User: A phenylalanine on one of the target's strands has several binder side chains gathered around it. The target is a CENP-V/GFA domain-containing protein, and the design is a 92-residue minibinder.

Target sequence: MHYHGSCHCGTIRFDVEGELTGAMSCNCSICRRKGALLWFVPRGHLRLATPDEQIATYTFNRHLIKHRFCPTCGIHTHGEGVDQQGRAMAAINIRCLDDVDLDAVAVHQYDGRAA

Starting binder: GLPPYEAGPFLAVSPEKAAAMLEAIEDFLEERGITAEELKNYRLTYQDGDRTIILRFIPQPPAEPDSKNPLFQAELLNEDGEVIGFMFVEVR

The two are predicted to dock like this:
């Protein structure tokens, strides 16, 4: 399945390939503030149409995950990191996907504070 | 355990346990004589100490455009059926 997504103002545009069966809602410090619904995919399933330098980056803690967001409208579109085997991964904020019925996507609650 | 979000935030096990789960999946396929593509039709029970983790497999596009290795999102469930994590599984 192919999905199209963007921030609010259109500066960040991207495409994602994969099967969207569920999303994660995490209670850690940044996630509780963002309210993102995260869909994890291999990085190669994400294609950014927007040049990298036009996408803002925030990191904290151990600085292992890049939280990417639009510098113009502030929308967090995705995160970038690696899994336990070193595979490059993206965490897609599915709220940014076009034509996705968010009420139809299963949402799993994770206790990210307790890890 | 791994810290959340910094090294694979959705798997509550070490890299060593992730590798052991991958090996258990490969053994399961060999013992049953089934193809990797059939993995979506099975649930695998994995014992992590005194807790039971159930793995459910969701087919995904290959990790690379020309890869012949099937890719799955493995959802890790507790005994109550709650998703407690996931990992990506590429089957050779």
């Amino acid at each position: 399945m192919h999905y199209h997504g963007s921030c609010h103002c259109g500066t960040i545009r991207f495409d994602v390939e994969g099967e969207l069966t569920g999303a994660m809602s995490c209670n850690c410090s940044i996630c509780r503030r963002k309210g993102a619904l995260l869909w994890f995919v291999p990085r190669g399933h994400l294609r950014l149409a927007t040049p990298d330098e036009q996408i803002a980056t925030y990191t904290f803690n151990r600085h292992l995950i890049k939280h990417r967001f639009c510098p113009t409208c502030g929308i967090h579109t995705h995160g970038e990191g690696v899994d336990q085997q070193g595979r490059a991964m993206a965490a897609i904020n599915i709220r940014c996907l076009d034509d996705v019925d968010l009420d139809a996507v299963a949402v799993h609650q994770y206790d990210g504070r307790a890890a | 355990g791994l810290p959340p979000y910094e090294a694979g935030p959705f798997l509550a096990v070490s890299p060593e346990k992730a590798a052991a789960m991958l090996e258990a999946i490969e053994d399961f396929l060999e013992e049953r004589g089934i193809t990797a593509e059939e993995l979506k039709n099975y649930r695998l029970t994995y014992q992590d100490g005194d807790r039971t983790i159930i793995l459910r497999f969701i087919p995904q596009p290959p990790a690379e455009p020309d890869s012949k290795n099937p890719l799955f999102q493995a959802e890790l469930l507790n005994e109550d059926g709650e998703v407690i994590g996931f990992m990506f599984v590429e089957v050779r």

How do they meet?

Reply: That residue is the target's Phe40, covered by binder Pro9, Phe10, Phe86 and Phe88. The binder's loop from Gln60 to Pro62 lies along target Glu17 to Glu19 and His45, while its first helix meets target Gln84 and Gln85. All structures and binding changes here come from computation, not experiment. Each candidate makes substitutions in the running best, initially the starting binder.

User: Binder Pro61 rests against target Glu17, Gly18 and His45, its backbone hydrogen-bonded to that histidine. Could Pro61His weaken the interaction?

Reply: Yes, it likely weakens it greatly, so proline stays. No reliable bound arrangement emerges. The loop may need proline's rigidity or compact shape.

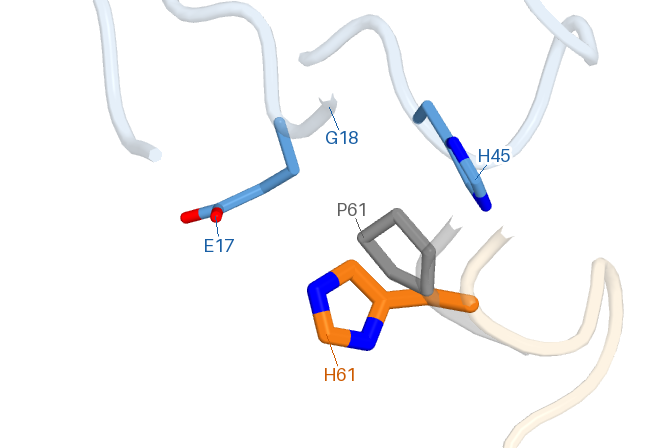
Pro61His, with the old side chain gray, the new one orange, and target Glu17, Gly18 and His45 blue. Each close-up shows one of several predicted models, with close polar atoms joined by dashes; only those that persist from model to model count as bonds in the text.

User: Binder Pro15 grazes target Gln84, and binder Pro62 makes a backbone hydrogen bond to target His45. Does Pro15Gln with Pro62His gain or lose affinity?

Reply: It loses predicted affinity, and neither is kept. Binder His62 retains the bond, while Gln15 and the Phe10 backbone add hydrogen bonds to target Gln84. These contacts don't explain the loss; removing two prolines may loosen the binder.

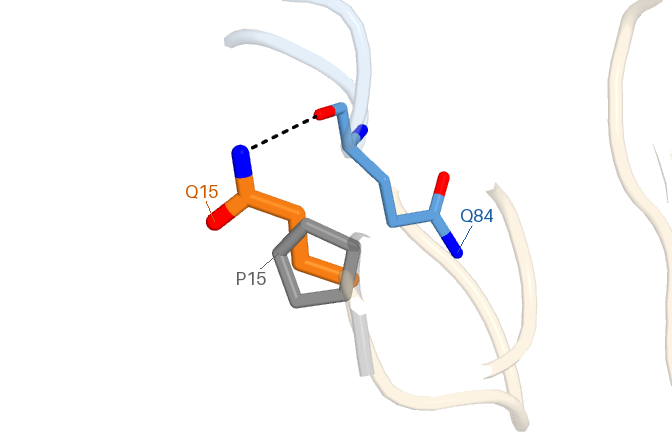
Pro15Gln beside target Gln84.

User: Glu23, in the binder's first helix, has no lasting target contact. How would Glu23Lys fare?

Reply: Likely on par with the running best, which stands. Lysine makes no lasting contact either, probably explaining why the charge reversal matters little.

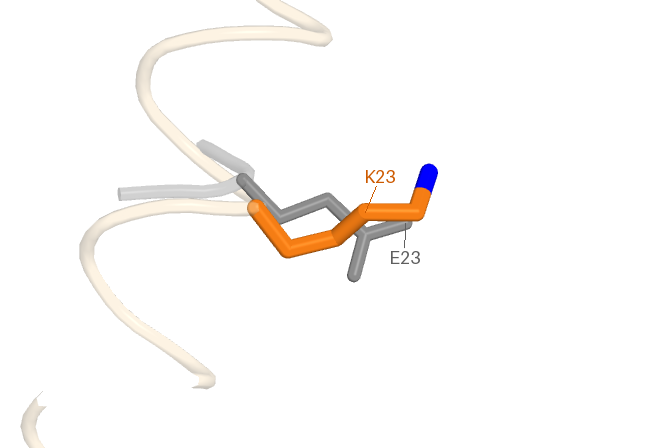
Glu23Lys, with no target residue near enough to draw.

User: Could Pro61Ala, replacing the proline against target Glu17, Gly18 and His45, weaken binding?

Reply: Yes, weaker binding is predicted, and proline stays. This candidate also cannot be placed with confidence. Since small alanine and bulky histidine both lose, crowding alone is a less likely cause than losing proline's ring.

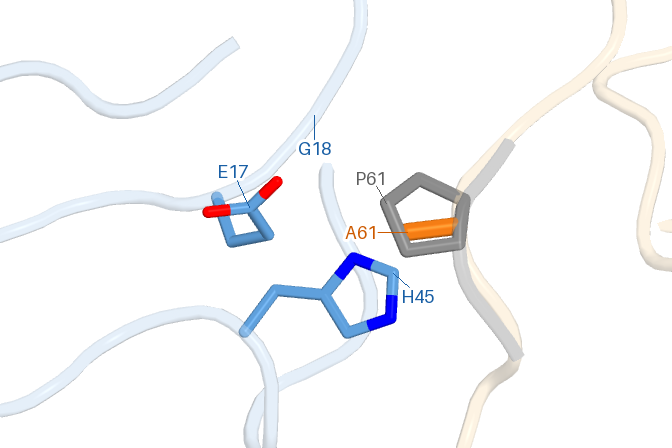
Pro61Ala near target Glu17, Gly18 and His45.

User: Binder Leu22 touches target Gln85, binder Gln60 hydrogen-bonds to target Glu19's backbone, and binder Glu90 forms a salt bridge with target Arg87. Explain whether combining Leu22Gly, Gln60Tyr and Glu90Met gains or loses affinity.

Reply: It is predicted to lose a great deal and is dropped. No dependable complex emerges. Glycine may destabilize the helix, tyrosine may not fit, and methionine cannot form the salt bridge, but the blame cannot be divided.

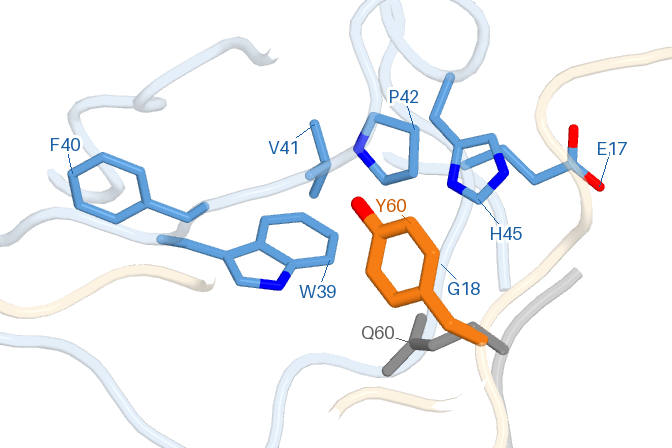
Gln60Tyr laid onto the earlier design's pose, near target Glu17, Gly18, Phe40 and His45.

User: Binder Ala7 sits in a loop without a persistent target contact. Were the binder to carry Ala7Leu, how would it fare?

Reply: Likely about the same, so alanine remains. Leucine reaches target Ile65, but binder Tyr5 and Glu6 stop packing against target Cys28 and Leu64, respectively. The gain and losses may cancel.

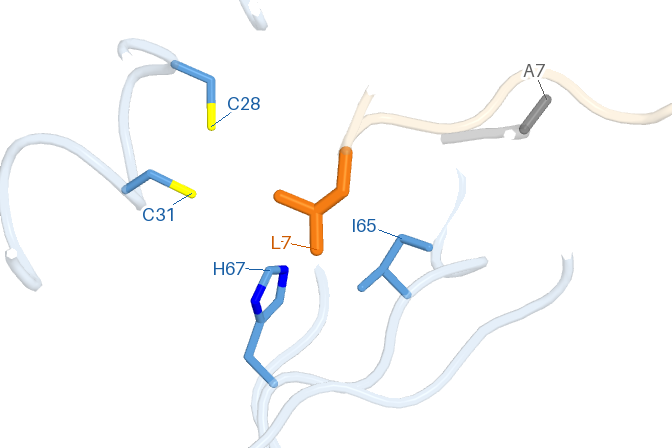
Ala7Leu, with the old binder laid onto the new pose, near target Cys28, Cys31, Ile65 and His67.

User: Binder Phe10 lies against target Phe40, binder Gln60 bonds to target Glu19, and Asn41 in the binder's second helix has no regular target partner. Could Phe10Thr, Asn41Gly and Gln60Met together weaken the interaction?

Reply: Yes, they likely weaken it, and none is kept. The binder's placement becomes uncertain. Lost aromatic packing, a looser helix or the missing glutamine amide could each contribute.

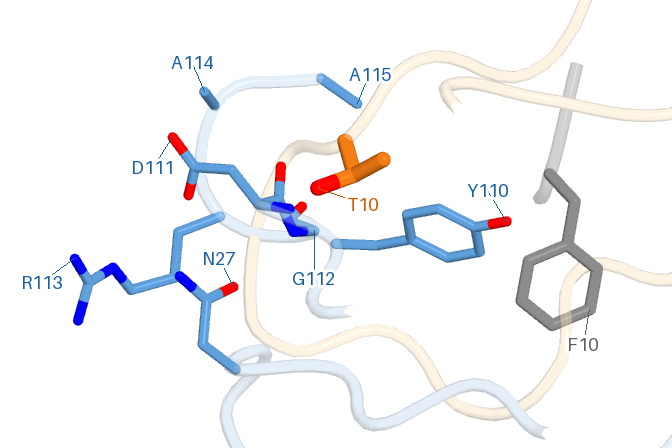
Phe10Thr laid onto the earlier design's pose, near target Asn27 and Tyr110 through Ala115.

User: Binder Ala12, in a loop, makes no consistent target contact. Does Ala12Gly gain or lose affinity?

Reply: It gains predicted affinity and becomes the running best. Glycine only brushes target Tyr110, but binder Leu11 now packs against target Phe40 and Met89, and binder Glu6 trades target Arg62 and Leu64 for packing against Ile65. Glycine's backbone freedom may let the neighboring leucine settle onto that hydrophobic surface.

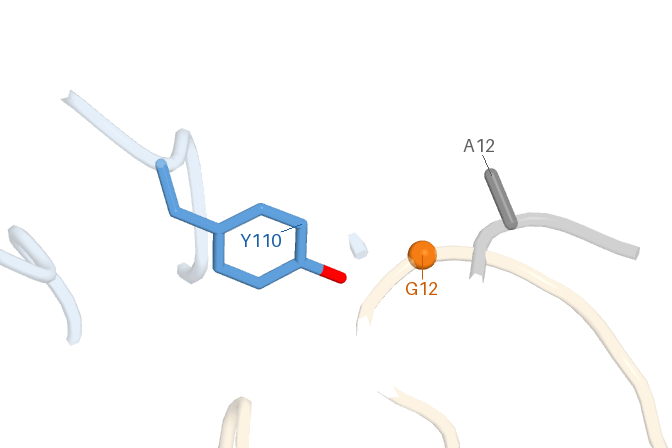
Ala12Gly beside target Tyr110.

User: Binder Pro9 now only skims target Leu64, Ile65, Val82 and Asp83, while binder Glu82 has no stable contact. How would Pro9Phe with Glu82Lys fare?

Reply: Likely better, and both enter the running best. Binder Phe9 nestles among target Phe40, Ile65, Gly79 through Val82, Met89 and Ala91, and forms a backbone-to-backbone hydrogen bond with that valine. Binder Lys82 finds no steady partner. Filling this largely hydrophobic pocket is the probable explanation, although neither substitution appears alone.

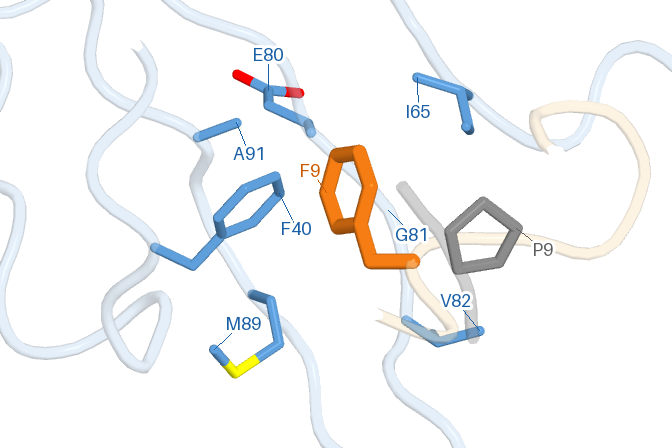
Pro9Phe among target Phe40, Ile65, Val82, Met89 and Ala91.

User: Binder Phe86, on a strand, now touches target Met24 and bonds through its backbone to target Gln84. Could Phe86Leu weaken binding?

Reply: Unlikely; predicted binding stays similar, and the running best is unchanged. Leucine preserves both contacts, though binder Glu6 loses its packing against target Arg62. An aromatic ring seems unnecessary here.

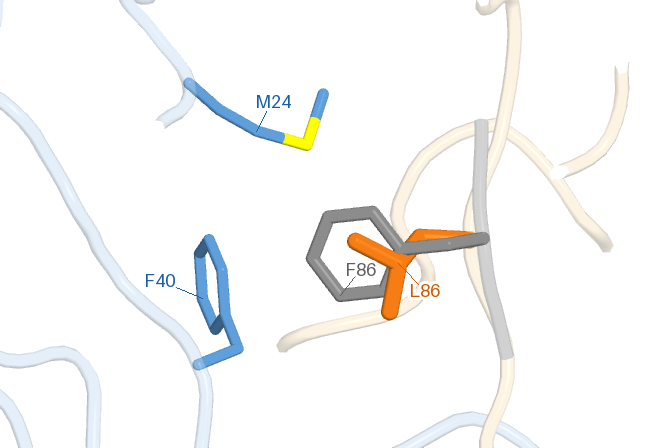
Phe86Leu near target Met24 and Phe40.

User: Binder Leu22 leans from the first helix onto target Gln85. Explain whether Leu22Ala gains or loses affinity.

Reply: A large loss is predicted, so leucine stays. Alanine still touches target Gln85, but the binder shifts: its Phe9 loses packing against target Gly79 and Val82, and its Phe10 loses a backbone bond to target Gln84. Leucine's bulk may brace the arrangement that seats this loop.

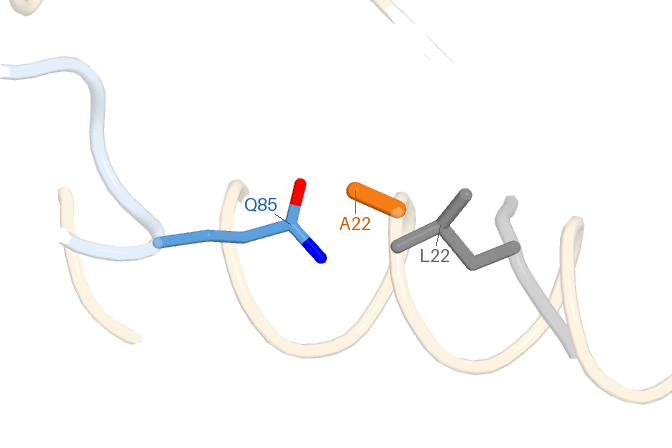
Leu22Ala beside target Gln85.

User: Binder Glu6 touches target Asn61 and forms a salt bridge with target Arg62, while binder Phe9 fills the pocket. Were the binder to carry Glu6Thr and Phe9Met, how would it fare?

Reply: Likely worse, and both are discarded. Threonine holds no contact, and methionine reaches only target Ile65, Gly81 and Met89, without the backbone bond to Val82. A flexible chain probably fills the pocket less well than a ring, but the lost charge pair may also matter.

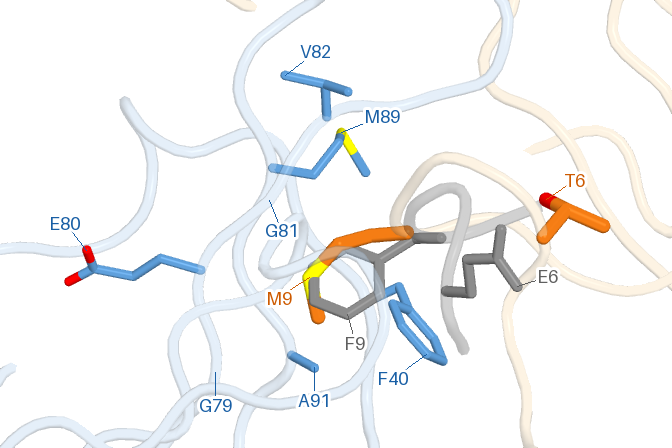
Phe9Met and Glu6Thr, with target Phe40, Gly79 through Val82, Met89 and Ala91.

User: Binder Gln60 packs against target Glu19 and bonds to its backbone, while binder Glu75, on a strand, grazes target Thr21 and His108. Could Gln60Ser with Glu75Thr weaken the interaction?

Reply: Yes, it likely weakens it sharply, and neither is adopted. Serine lets go of target Glu19 and merely brushes His45; threonine makes no lasting contact. Serine is probably too short for the hydrogen bond, though this pair doesn't isolate it.

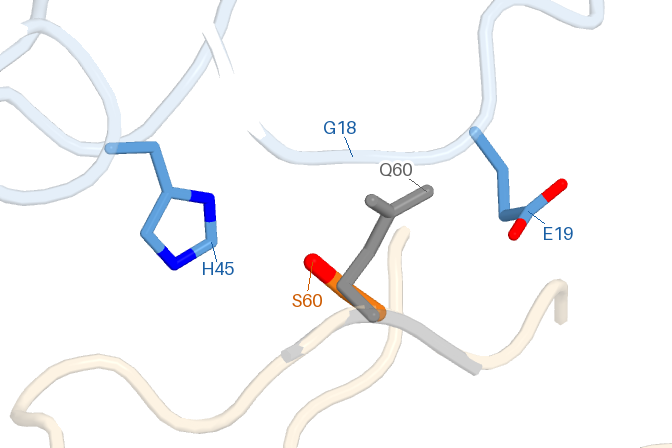
Gln60Ser near target Gly18, Glu19 and His45.

User: The binder's helical Ala18 meets target Gln84, and its strand residue Ile58 meets target Glu19 and Thr21. Does Ala18His with Ile58Tyr gain or lose affinity?

Reply: It is expected to lose affinity, so the running best stands. Histidine contacts target Gln85 instead, tyrosine keeps only target Thr21, and binder Phe10 loses its bond to target Gln84. Either larger side chain might disturb a close fit.

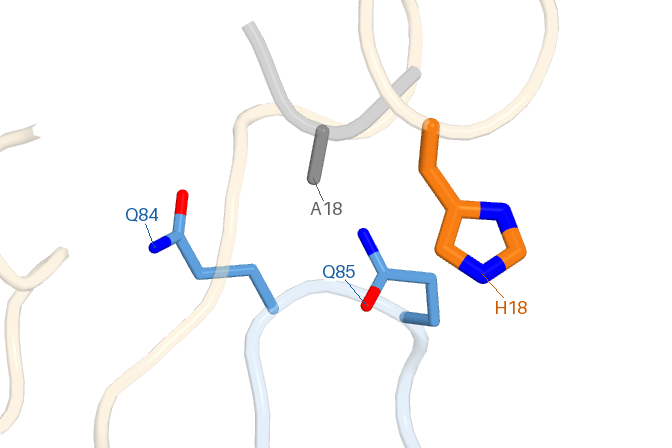
Ala18His beside target Gln84 and Gln85.

User: How would Gln60Asn alone fare, replacing the glutamine bonded to target Glu19's backbone?

Reply: Likely far worse, so glutamine stays. Asparagine has no persistent target contact, and binder Phe10 and Pro15 lose contacts with target Gln84. It offers the same amide on a chain one carbon shorter, which suggests that reach is crucial, as the serine candidate also implies.

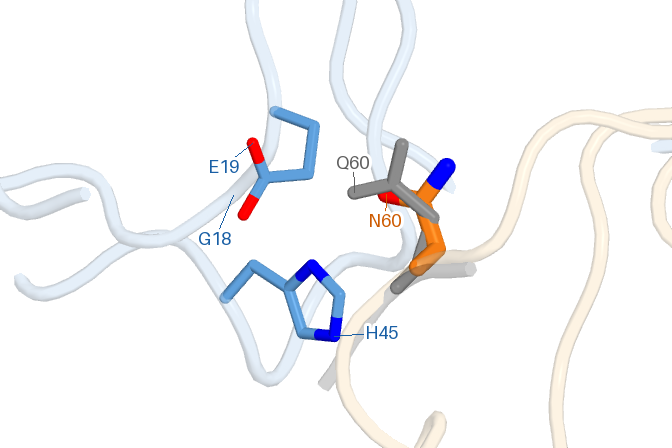
Gln60Asn near target Gly18, Glu19 and His45.

User: Binder Phe88, on a strand, covers target Phe40, Pro42 and Met89. Its backbone bonds to target Gln85, which binder Leu22 also touches. Could Leu22His with Phe88Asn weaken binding?

Reply: Yes, much weaker binding is predicted, and both are rejected. The binder shifts, with histidine still against target Gln85 but asparagine only skimming the hydrophobic patch. A small polar group probably replaces the ring poorly, yet changing binder Leu22 alone can be very costly, so either could be responsible.

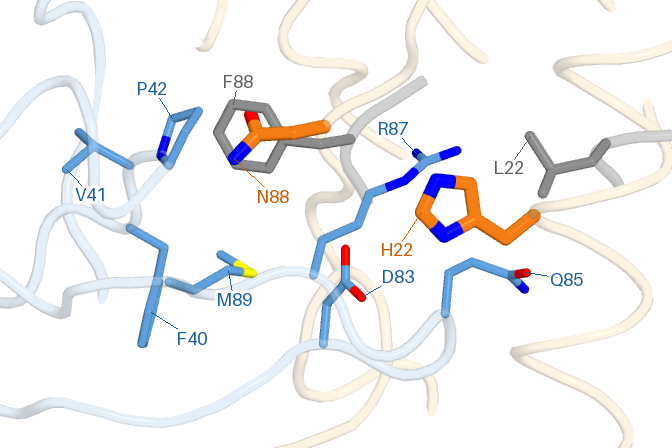
Phe88Asn and Leu22His, with target Phe40, Pro42, Gln85, Arg87 and Met89.

User: Binder Phe10 and Val13 both lie against target Gln84, and binder Phe86 against target Met24; both phenylalanines bond to that glutamine through their backbones. Explain whether Phe10Met, Val13Leu and Phe86Leu together gain or lose affinity.

Reply: They gain predicted affinity, giving a new running best. Binder Met10 and Leu13 only brush the target, and Leu86 keeps the earlier contacts. Despite some lost packing elsewhere, new backbone-to-backbone hydrogen bonds join binder Gly8 to target Val82 and binder Phe9 to target Gln84. The loop may now align better with the target's strand. Phe86Leu alone changes little, which points toward the loop substitutions or the combination.

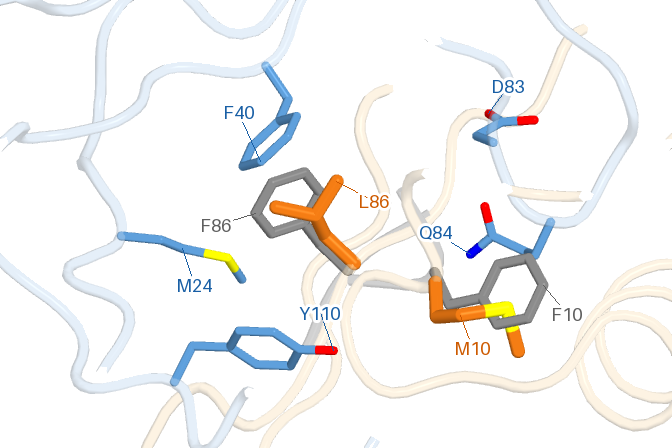
Phe86Leu and Phe10Met, with target Met24, Phe40, Asp83, Gln84 and Tyr110.

User: Which design is best overall?

Reply: That candidate, carrying Pro9Phe, Phe10Met, Ala12Gly, Val13Leu, Glu82Lys and Phe86Leu. It is predicted to bind far better than the start, with a confidently modelled interface.

Final binder: GLPPYEAGFMLGLSPEKAAAMLEAIEDFLEERGITAEELKNYRLTYQDGDRTIILRFIPQPPAEPDSKNPLFQAELLNEDGKVIGLMFVEVR

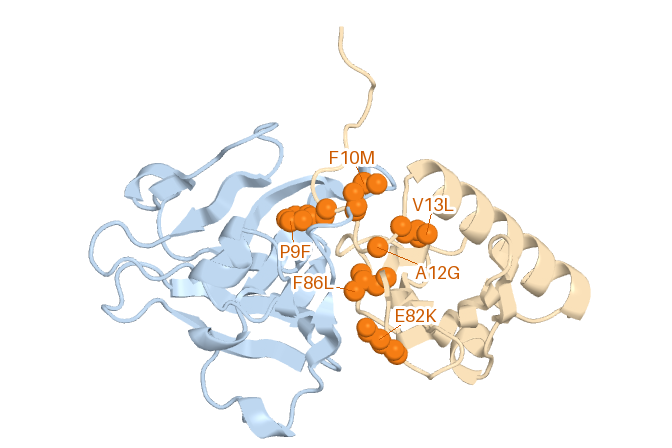
The final complex, with the target pale blue, the binder pale orange and side chains that differ from the start as orange spheres.

User: What does this target want from a binder?

Reply: The predictions favor hydrophobic cover around target Phe40: binder Phe9 in the pocket lined by target Ile65, Val82, Met89 and Ala91, with binder Leu11 and Phe88 alongside. Binder position 86 accepts leucine or phenylalanine against target Met24. They also favor glycine at binder position 12 and a loop whose backbone pairs with target Val82 and Gln84.

Along target Glu17 to Glu19 and His45, they favor the long amide of binder Gln60 and the rigid ring of Pro61. Binder Leu22 seems worth keeping as a brace, as does Glu90 opposite target Arg87, though that salt bridge is never changed alone.

The predictions argue most directly against shortening binder Gln60, replacing Pro61 or shrinking Leu22. From combined substitutions, and so less certainly, they also discourage removing the rings at binder positions 9 and 88 or adding bulk at 18 and 58.